Interviewer: What surface does the binder cover? The target is a BON domain-containing protein from Blastopirellula, possibly just one domain of it.

Target sequence: MSAADRCLELANRVRHALELLGYPDLNHISCEASSTDEITLRGSTNSLYLRQAAHAVAQHVPGVQKVRNRIVVLDSAQPAV

Starting minibinder: SLSKEELIEIVKELVKNAKSPAEFFSAALKVAEELQKKYGLSSEEFTEYFAKIIKVGHELKFKDYQ

In silico complex, binder last:
């Protein structure tokens, strides 16, 4: 099995784990394997909780040794006016 | 294995004791990890328990702050 195939399988396992959390905000978070044991999470959310939850879930997927969390938490605490 | 009722009681204690959302998430992760070790959970079972703990905690905190 090639390294590219292992990366795709790892990313798919992480994506399924994020789907198990069941939060719609996470549907737009991308997960990509940056190596055969490293996952990068990208996107945005209004919730620090969901950023932290996504990180923890990814970290517990078999084969994931490192999670690079590039999810941006958007500041929703400041109203427009 | 852990019953649904036992899980809800655990989450009620976590919500009661957490001073912030970050503390709740940290405690929930520790509980899920403890359950994983105690019952030999697969990674899928771990994720399902962790997701359930978070969802129940969110429902309880939402009620408490409304």
């Amino acid at each position: 099995m090639s390294a590219a195939d292992r990366c795709l399988e790892l990313a798919n396992r992480v994506r399924h784990a994020l789907e198990l959390l069941g939060y719609p905000d996470l549907n737009h978070i991308s997960c990509e394997a940056s190596s055969t044991d490293e996952i990068t999470l990208r996107g945005s959310t209004n919730s620090l909780y969901l950023r932290q939850a996504a990180h923890a879930v990814a970290q517990h997927v078999p084969g994931v040794q490192k999670v690079r969390n590039r999810i941006v938490v958007l500041d929703s605490a400041q109203p427009a006016v | 294995s852990l019953s649904k009722e036992e899980l809800i009681e655990i989450v009620k204690e976590l919500v009661k004791n957490a001073k912030s959302p970050a503390e709740f998430f940290s405690a929930a992760l520790k509980v899920a990890e403890e359950l994983q070790k105690k019952y030999g959970l697969s990674s899928e079972e771990f994720t399902e328990y962790f997701a359930k703990i978070i969802k129940v905690g969110h429902e309880l905190k939402f009620k408490d702050y409304q």

Designer: It covers a largely helical, hydrophobic face. The binder's second helix meets target Tyr49, Ala53, Ala56 and His60, while its third reaches Leu20, Leu21, Tyr23, Val57 and Pro62. These structures are computed, and every effect on binding is a prediction from a model's assessment of the interface, with nothing measured.

Interviewer: What does L29Y/K55Q/H58I do?

Designer: It is expected to hurt. In the starting design, binder Leu29 rests on target Ala56 and binder Lys55 on target Tyr23, while binder His58 has no lasting contact. The variant cannot be placed reliably, so its new contacts are unknown. Tyrosine may be too bulky opposite Ala56.

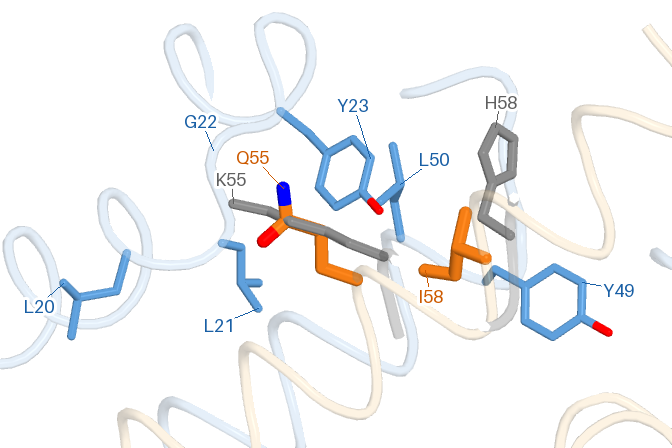
K55Q and H58I near target Leu21, Tyr23 and Tyr49, with old side chains gray, new ones orange and target residues blue, as in all close-ups. In every panel, a dashed line is a polar contact in that particular model; the text follows the consensus of the predictions, so the two can differ.

Interviewer: And E33Q/Q36L/A51E?

Designer: The prediction is that it hurts, and the pose becomes uncertain. In the binder's second helix, Glu33 hydrogen-bonds to target His60 and Gln36 grazes it. In the third, Ala51 lies against target Leu21, where glutamate would plausibly pay a price for burying its charge.

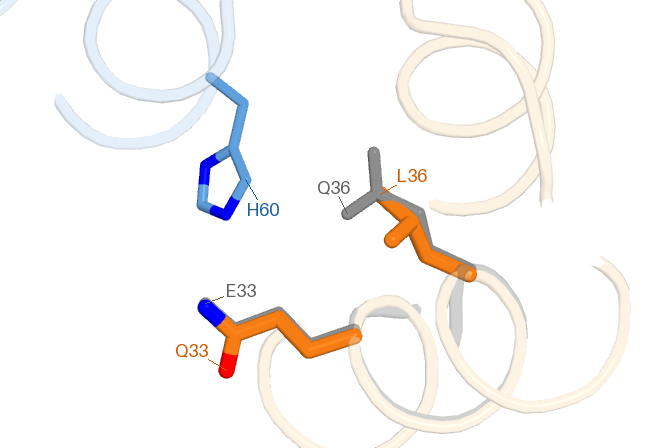
E33Q and Q36L beside target His60, with the variant laid onto the earlier pose.

Interviewer: How does F25Y/F50S/A51W fare?

Designer: Expect it to hurt binding. Binder Phe25 covers target Tyr49 and Ala53, and binder Phe50 covers target Ala56 and Val57. Serine gives up a large nonpolar surface, and tryptophan may crowd target Leu21, but no dependable pose emerges to confirm either idea.

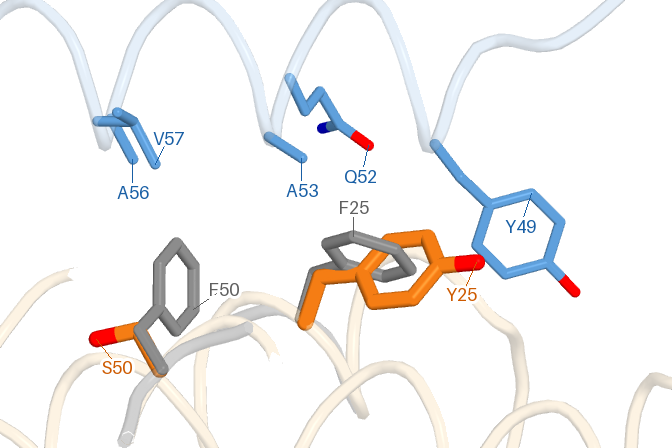
F25Y and F50S near target Tyr49, Ala53, Ala56 and Val57, overlaid on the earlier pose.

Interviewer: What about A22V/F25Y/F50E?

Designer: This too is predicted to hurt, leaving the binding mode unresolved. Binder Ala22 has no consistent contact to lose. The other mutations bring a hydroxyl and a charge to the binder's two phenylalanine sites, probably a poor match for the target's alanines and valine.

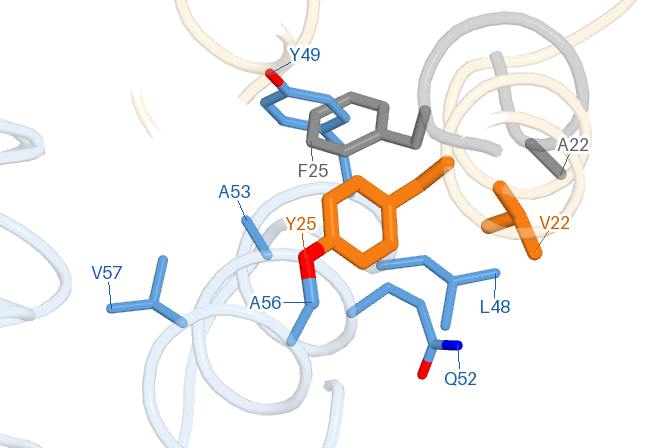
F25Y and A22V near target Leu48, Tyr49 and Ala53.

Interviewer: Suppose the mutations are P21A/E33M/K55R.

Designer: Together they are expected to hurt. The binder gives up the proline against target Tyr49 and the glutamate bonded to target His60. Arginine keeps the positive charge near target Tyr23 but changes its shape. With no trustworthy placement, the cause stays open.

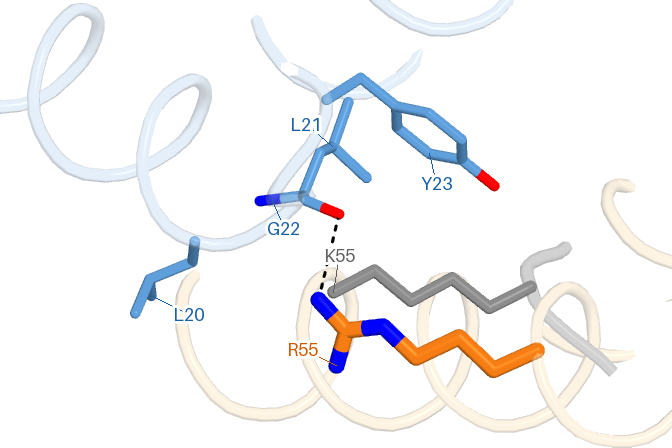
K55R near target Leu20, Leu21 and Tyr23.

Interviewer: Where does F25I/E33Q/I54Y land?

Designer: Below the starting design, still the incumbent: it is expected to hurt. Isoleucine removes the binder's ring from target Tyr49 and Ala53, and glutamine removes the charge beside target His60. Binder Ile54 only brushes target Tyr23 and Ala53, though tyrosine might overfill that space. The variant's own contacts are undetermined.

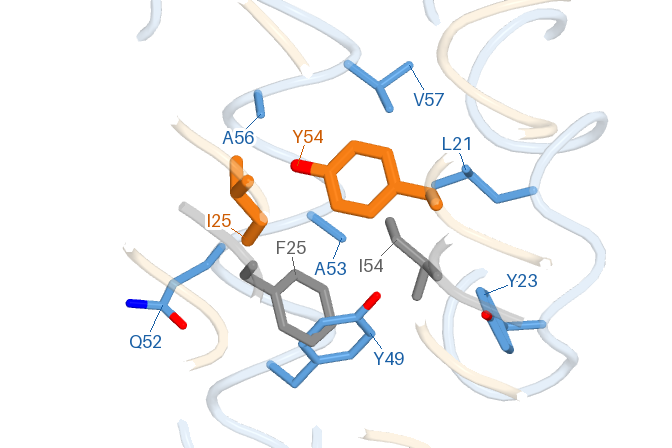
I54Y and F25I among target Leu21, Tyr23, Tyr49 and Ala53.

Interviewer: What happens with E33L/S43K/F50Y?

Designer: It is expected to help greatly, and becomes the incumbent. Binder Tyr50 keeps phenylalanine's contacts with target Ala56 and Val57 and adds His60, whose polar ring may suit a hydroxyl-bearing neighbor. Binder Lys43 meets target Pro62, as serine did. Leu33 has no persistent contact, so the binder can do without the old hydrogen bond to His60.

The pose also shifts. Binder Leu29 moves from target Ala56 to His60, Phe25 gains Ala56, and Ala51 gains Leu20, while binder Phe46 loosens from target His60 and Thr47 leaves Val57. The gain may come from this reseating, and no single mutation can take the credit.

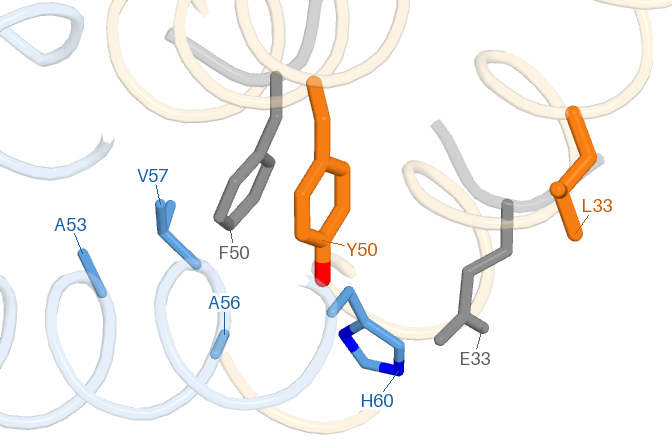
F50Y and E33L near target Ala56, Val57 and His60.

Interviewer: On that background, what does L29P/E44D/E48N do?

Designer: It should hurt badly, by prediction. Binder Pro29 still touches target His60, but proline lacks a backbone amide hydrogen and probably strains the second helix. In the third, the shorter Asp44 loses glutamate's faint contact with target Leu20, and Asn48 only skims that leucine where Glu48 lay against it.

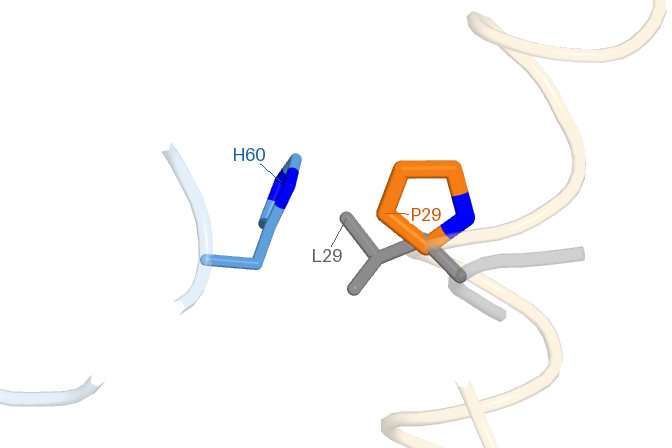
L29P beside target His60.

Interviewer: And E44M/F46L/Q66S?

Designer: The net effect is expected to hurt. Binder Met44 trades a light touch on target Leu20 for contact with Ala17, Leu46 loses a marginal contact with target His60, and the terminal Ser66 brushes target Asn46 and Ser47 instead of Leu48. Binder Thr47 leaves target Ala17 for Val61 and a hydrogen bond to the His60 backbone, while binder Ala51 swaps Leu20 for Val57. These exchanges do not clearly explain the decline.

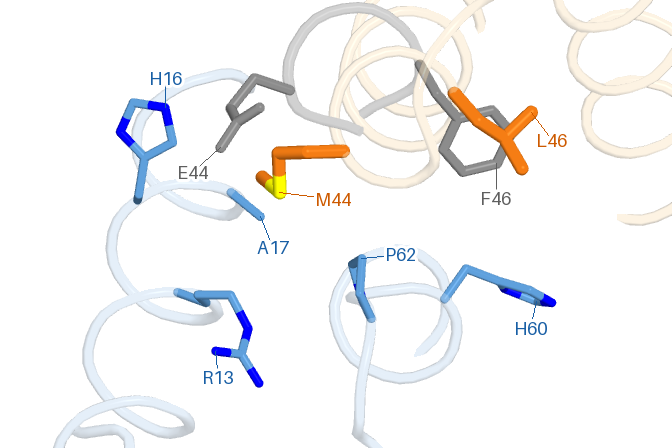
E44M and F46L near target His16, Ala17, His60 and Pro62.

Interviewer: What is the call on T47M/E48I/A51T?

Designer: This set is expected to help, and it carries forward as the incumbent. All of it lies in the binder's third helix. Ile48 replaces a charged side chain against target Leu20, and Thr51 keeps alanine's contacts with target Leu20 and Leu21 while reaching Val57. Met47 exchanges threonine's firmer contact with target Ala17 and Leu20 for a light touch extending to Val57, His60 and Val61.

Binder Lys55 also gains target Leu21, although binder Tyr50 loses Ala56 and His58 loses a backbone hydrogen bond with target Tyr49. Better coverage of the leucines is a plausible reason for the gain, but the mutations are not separated.

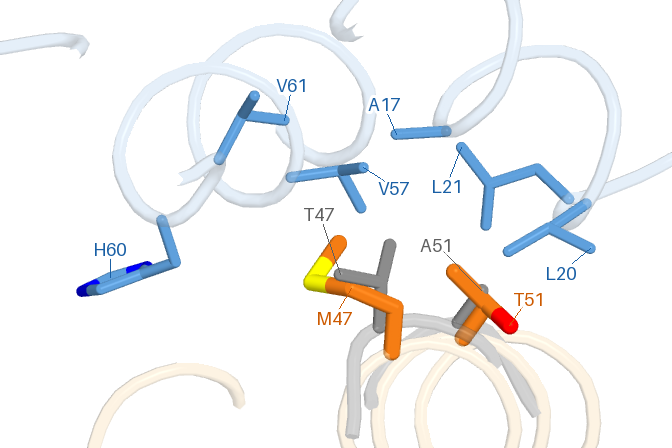
A51T and T47M near target Ala17, Leu20, Leu21 and Val57.

Interviewer: How about M47Q/I54V/Y65V?

Designer: The model expects it to hurt severely. Binder Gln47 settles on target Ala17 alone. Val54 keeps isoleucine's contact and backbone hydrogen bond with target Tyr49 and adds Ala53, but loses Leu21. In the binder's tail, Val65 no longer reaches target Leu48 as tyrosine did. Binder Ile48 and Thr51 also let go of target Leu20 and Val57, respectively, so thinner hydrophobic coverage is the likely cost.

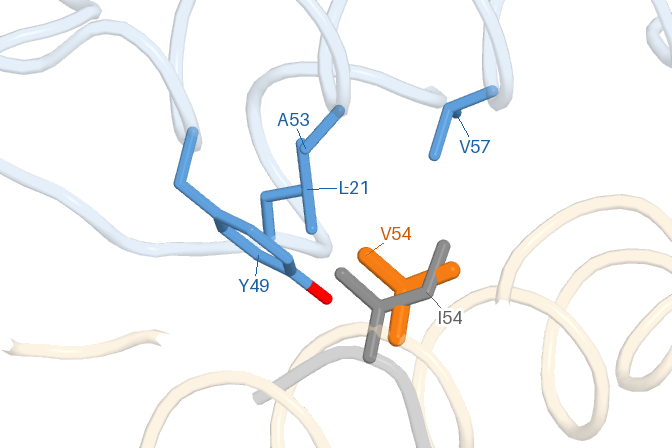
I54V among target Leu21, Tyr49, Ala53 and Val57.

Interviewer: What follows from F24H/K55E/F62D?

Designer: It is predicted to hurt a great deal, and no convincing pose remains. In the incumbent, binder Phe62 sits against target Tyr49, Phe24 grazes it, and Lys55 lies along target Leu21 and Tyr23. Lysine's long carbon chain suits such neighbors, whereas the new acids would put charge close to nonpolar surface.

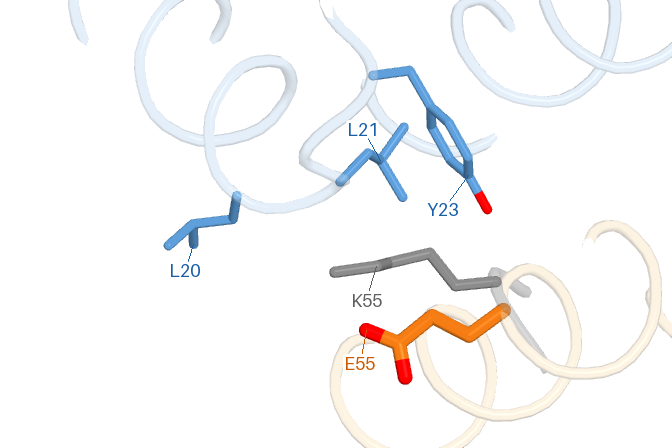
K55E near target Leu20, Leu21 and Tyr23.

Interviewer: And P21L/T51E/I54V?

Designer: Expect this to hurt substantially. Binder Pro21 touches target Tyr49, Ile54 bridges Tyr49 and Leu21, and Thr51 nestles among Leu20, Leu21 and Val57. The new arrangement is unclear, but both designs with glutamate at binder position 51 decline, consistent with a site unsuited to charge.

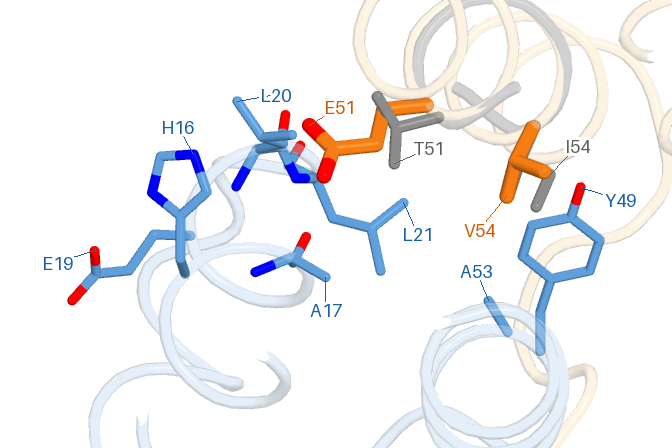
T51E and I54V near target Leu20, Leu21 and Tyr49, superimposed on the earlier pose.

Interviewer: How does E44I/Y50W/Q66L compare?

Designer: It is expected to hurt markedly. In the incumbent, binder Glu44 hydrogen-bonds to target His16, which isoleucine's side chain cannot do. Tryptophan may be too large for binder Tyr50's place against target Val57 and His60, and binder Gln66 only skirts target Asn46, Ser47 and Leu48. These are inferences, since the variant's position is uncertain.

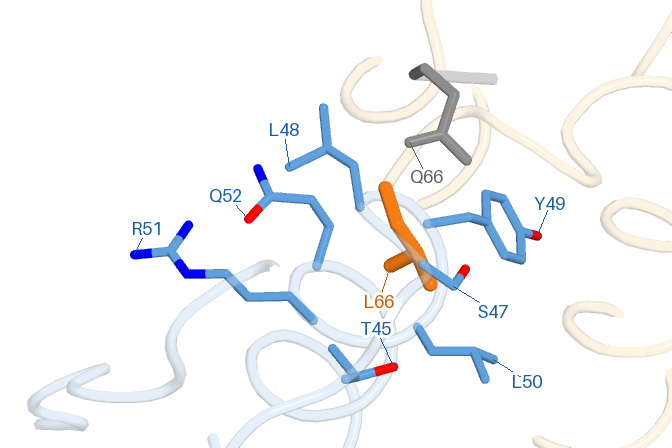
Q66L near target Ser47, Leu48 and Tyr49, overlaid on the earlier pose.

Interviewer: What does F25N/I54M/Y65R bring?

Designer: It is predicted to hurt heavily, without a credible pose. Binder Phe25 spans target Tyr49, Gln52, Ala53 and Ala56, a stretch that small, polar asparagine is unlikely to cover. Methionine replaces the binder's branched isoleucine between target Leu21 and Tyr49 with a flexible chain, and arginine puts charge where a ring meets target Leu48.

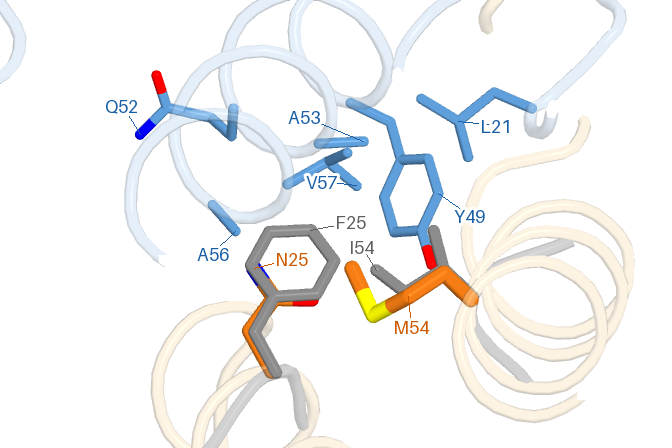
F25N and I54M near target Leu21, Tyr49, Ala53 and Ala56, laid onto the earlier pose.

Interviewer: And M47A/I54A/F62S?

Designer: That is expected to hurt sharply. Each mutation shrinks a hydrophobic binder side chain: Met47 near target Leu20 and Val57, Ile54 against Leu21 and Tyr49, and Phe62 against Tyr49. The lost surface could explain why the model no longer places the binder with assurance.

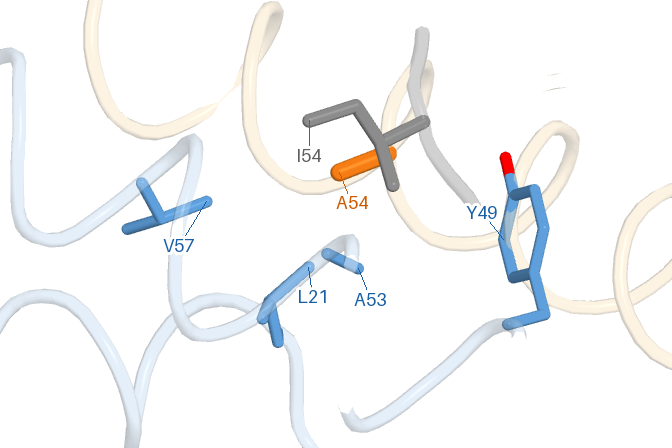
I54A among target Leu21, Tyr49, Ala53 and Val57, superimposed on the earlier pose.

Interviewer: Which design comes out best overall?

Designer: The one combining E33L/S43K/F50Y with T47M/E48I/A51T. It is predicted to bind far better than the start, and its interface is modelled with confidence.

Final sequence: SLSKEELIEIVKELVKNAKSPAEFFSAALKVALELQKKYGLSKEEFMIYYTKIIKVGHELKFKDYQ

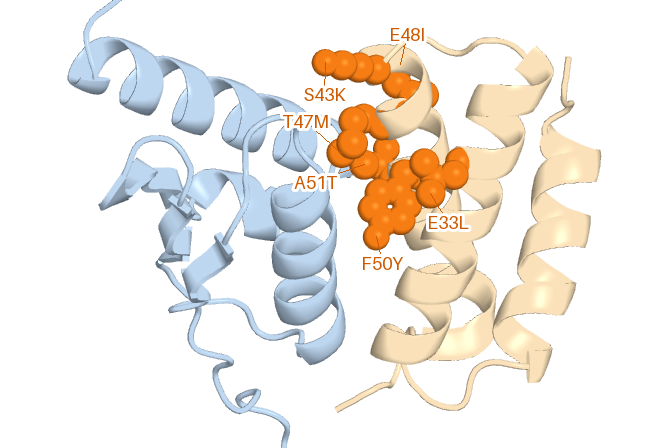
The final complex, with the target pale blue, the binder pale orange and side chains that differ from the start as orange spheres.

Interviewer: So what does this target want from a binder?

Designer: The predictions favor broad hydrophobic coverage with hydrogen bonds at its edges. Target Leu20, Leu21 and Val57 are met by nonpolar Ile48, compact Thr51 and branched Ile54 on the binder, with Met47 lightly alongside. Target Tyr49 is surrounded by binder Pro21, Phe25, Ile54, His58 and Phe62, and the tail's Tyr65 covers target Leu48. Binder Tyr50 and Leu29 lie against target His60, and Lys43 against Pro62. Binder Glu44 bonds to target His16, and His58 to Tyr23, with Lys55 beside it.

The predictions argue against acids at binder positions 50, 51, 55 and 62, proline within the second helix at 29, tryptophan at 50 or 51, and smaller side chains at 25, 54, 62 or 65. Because every design changes several residues at once, these preferences are inferred from combinations.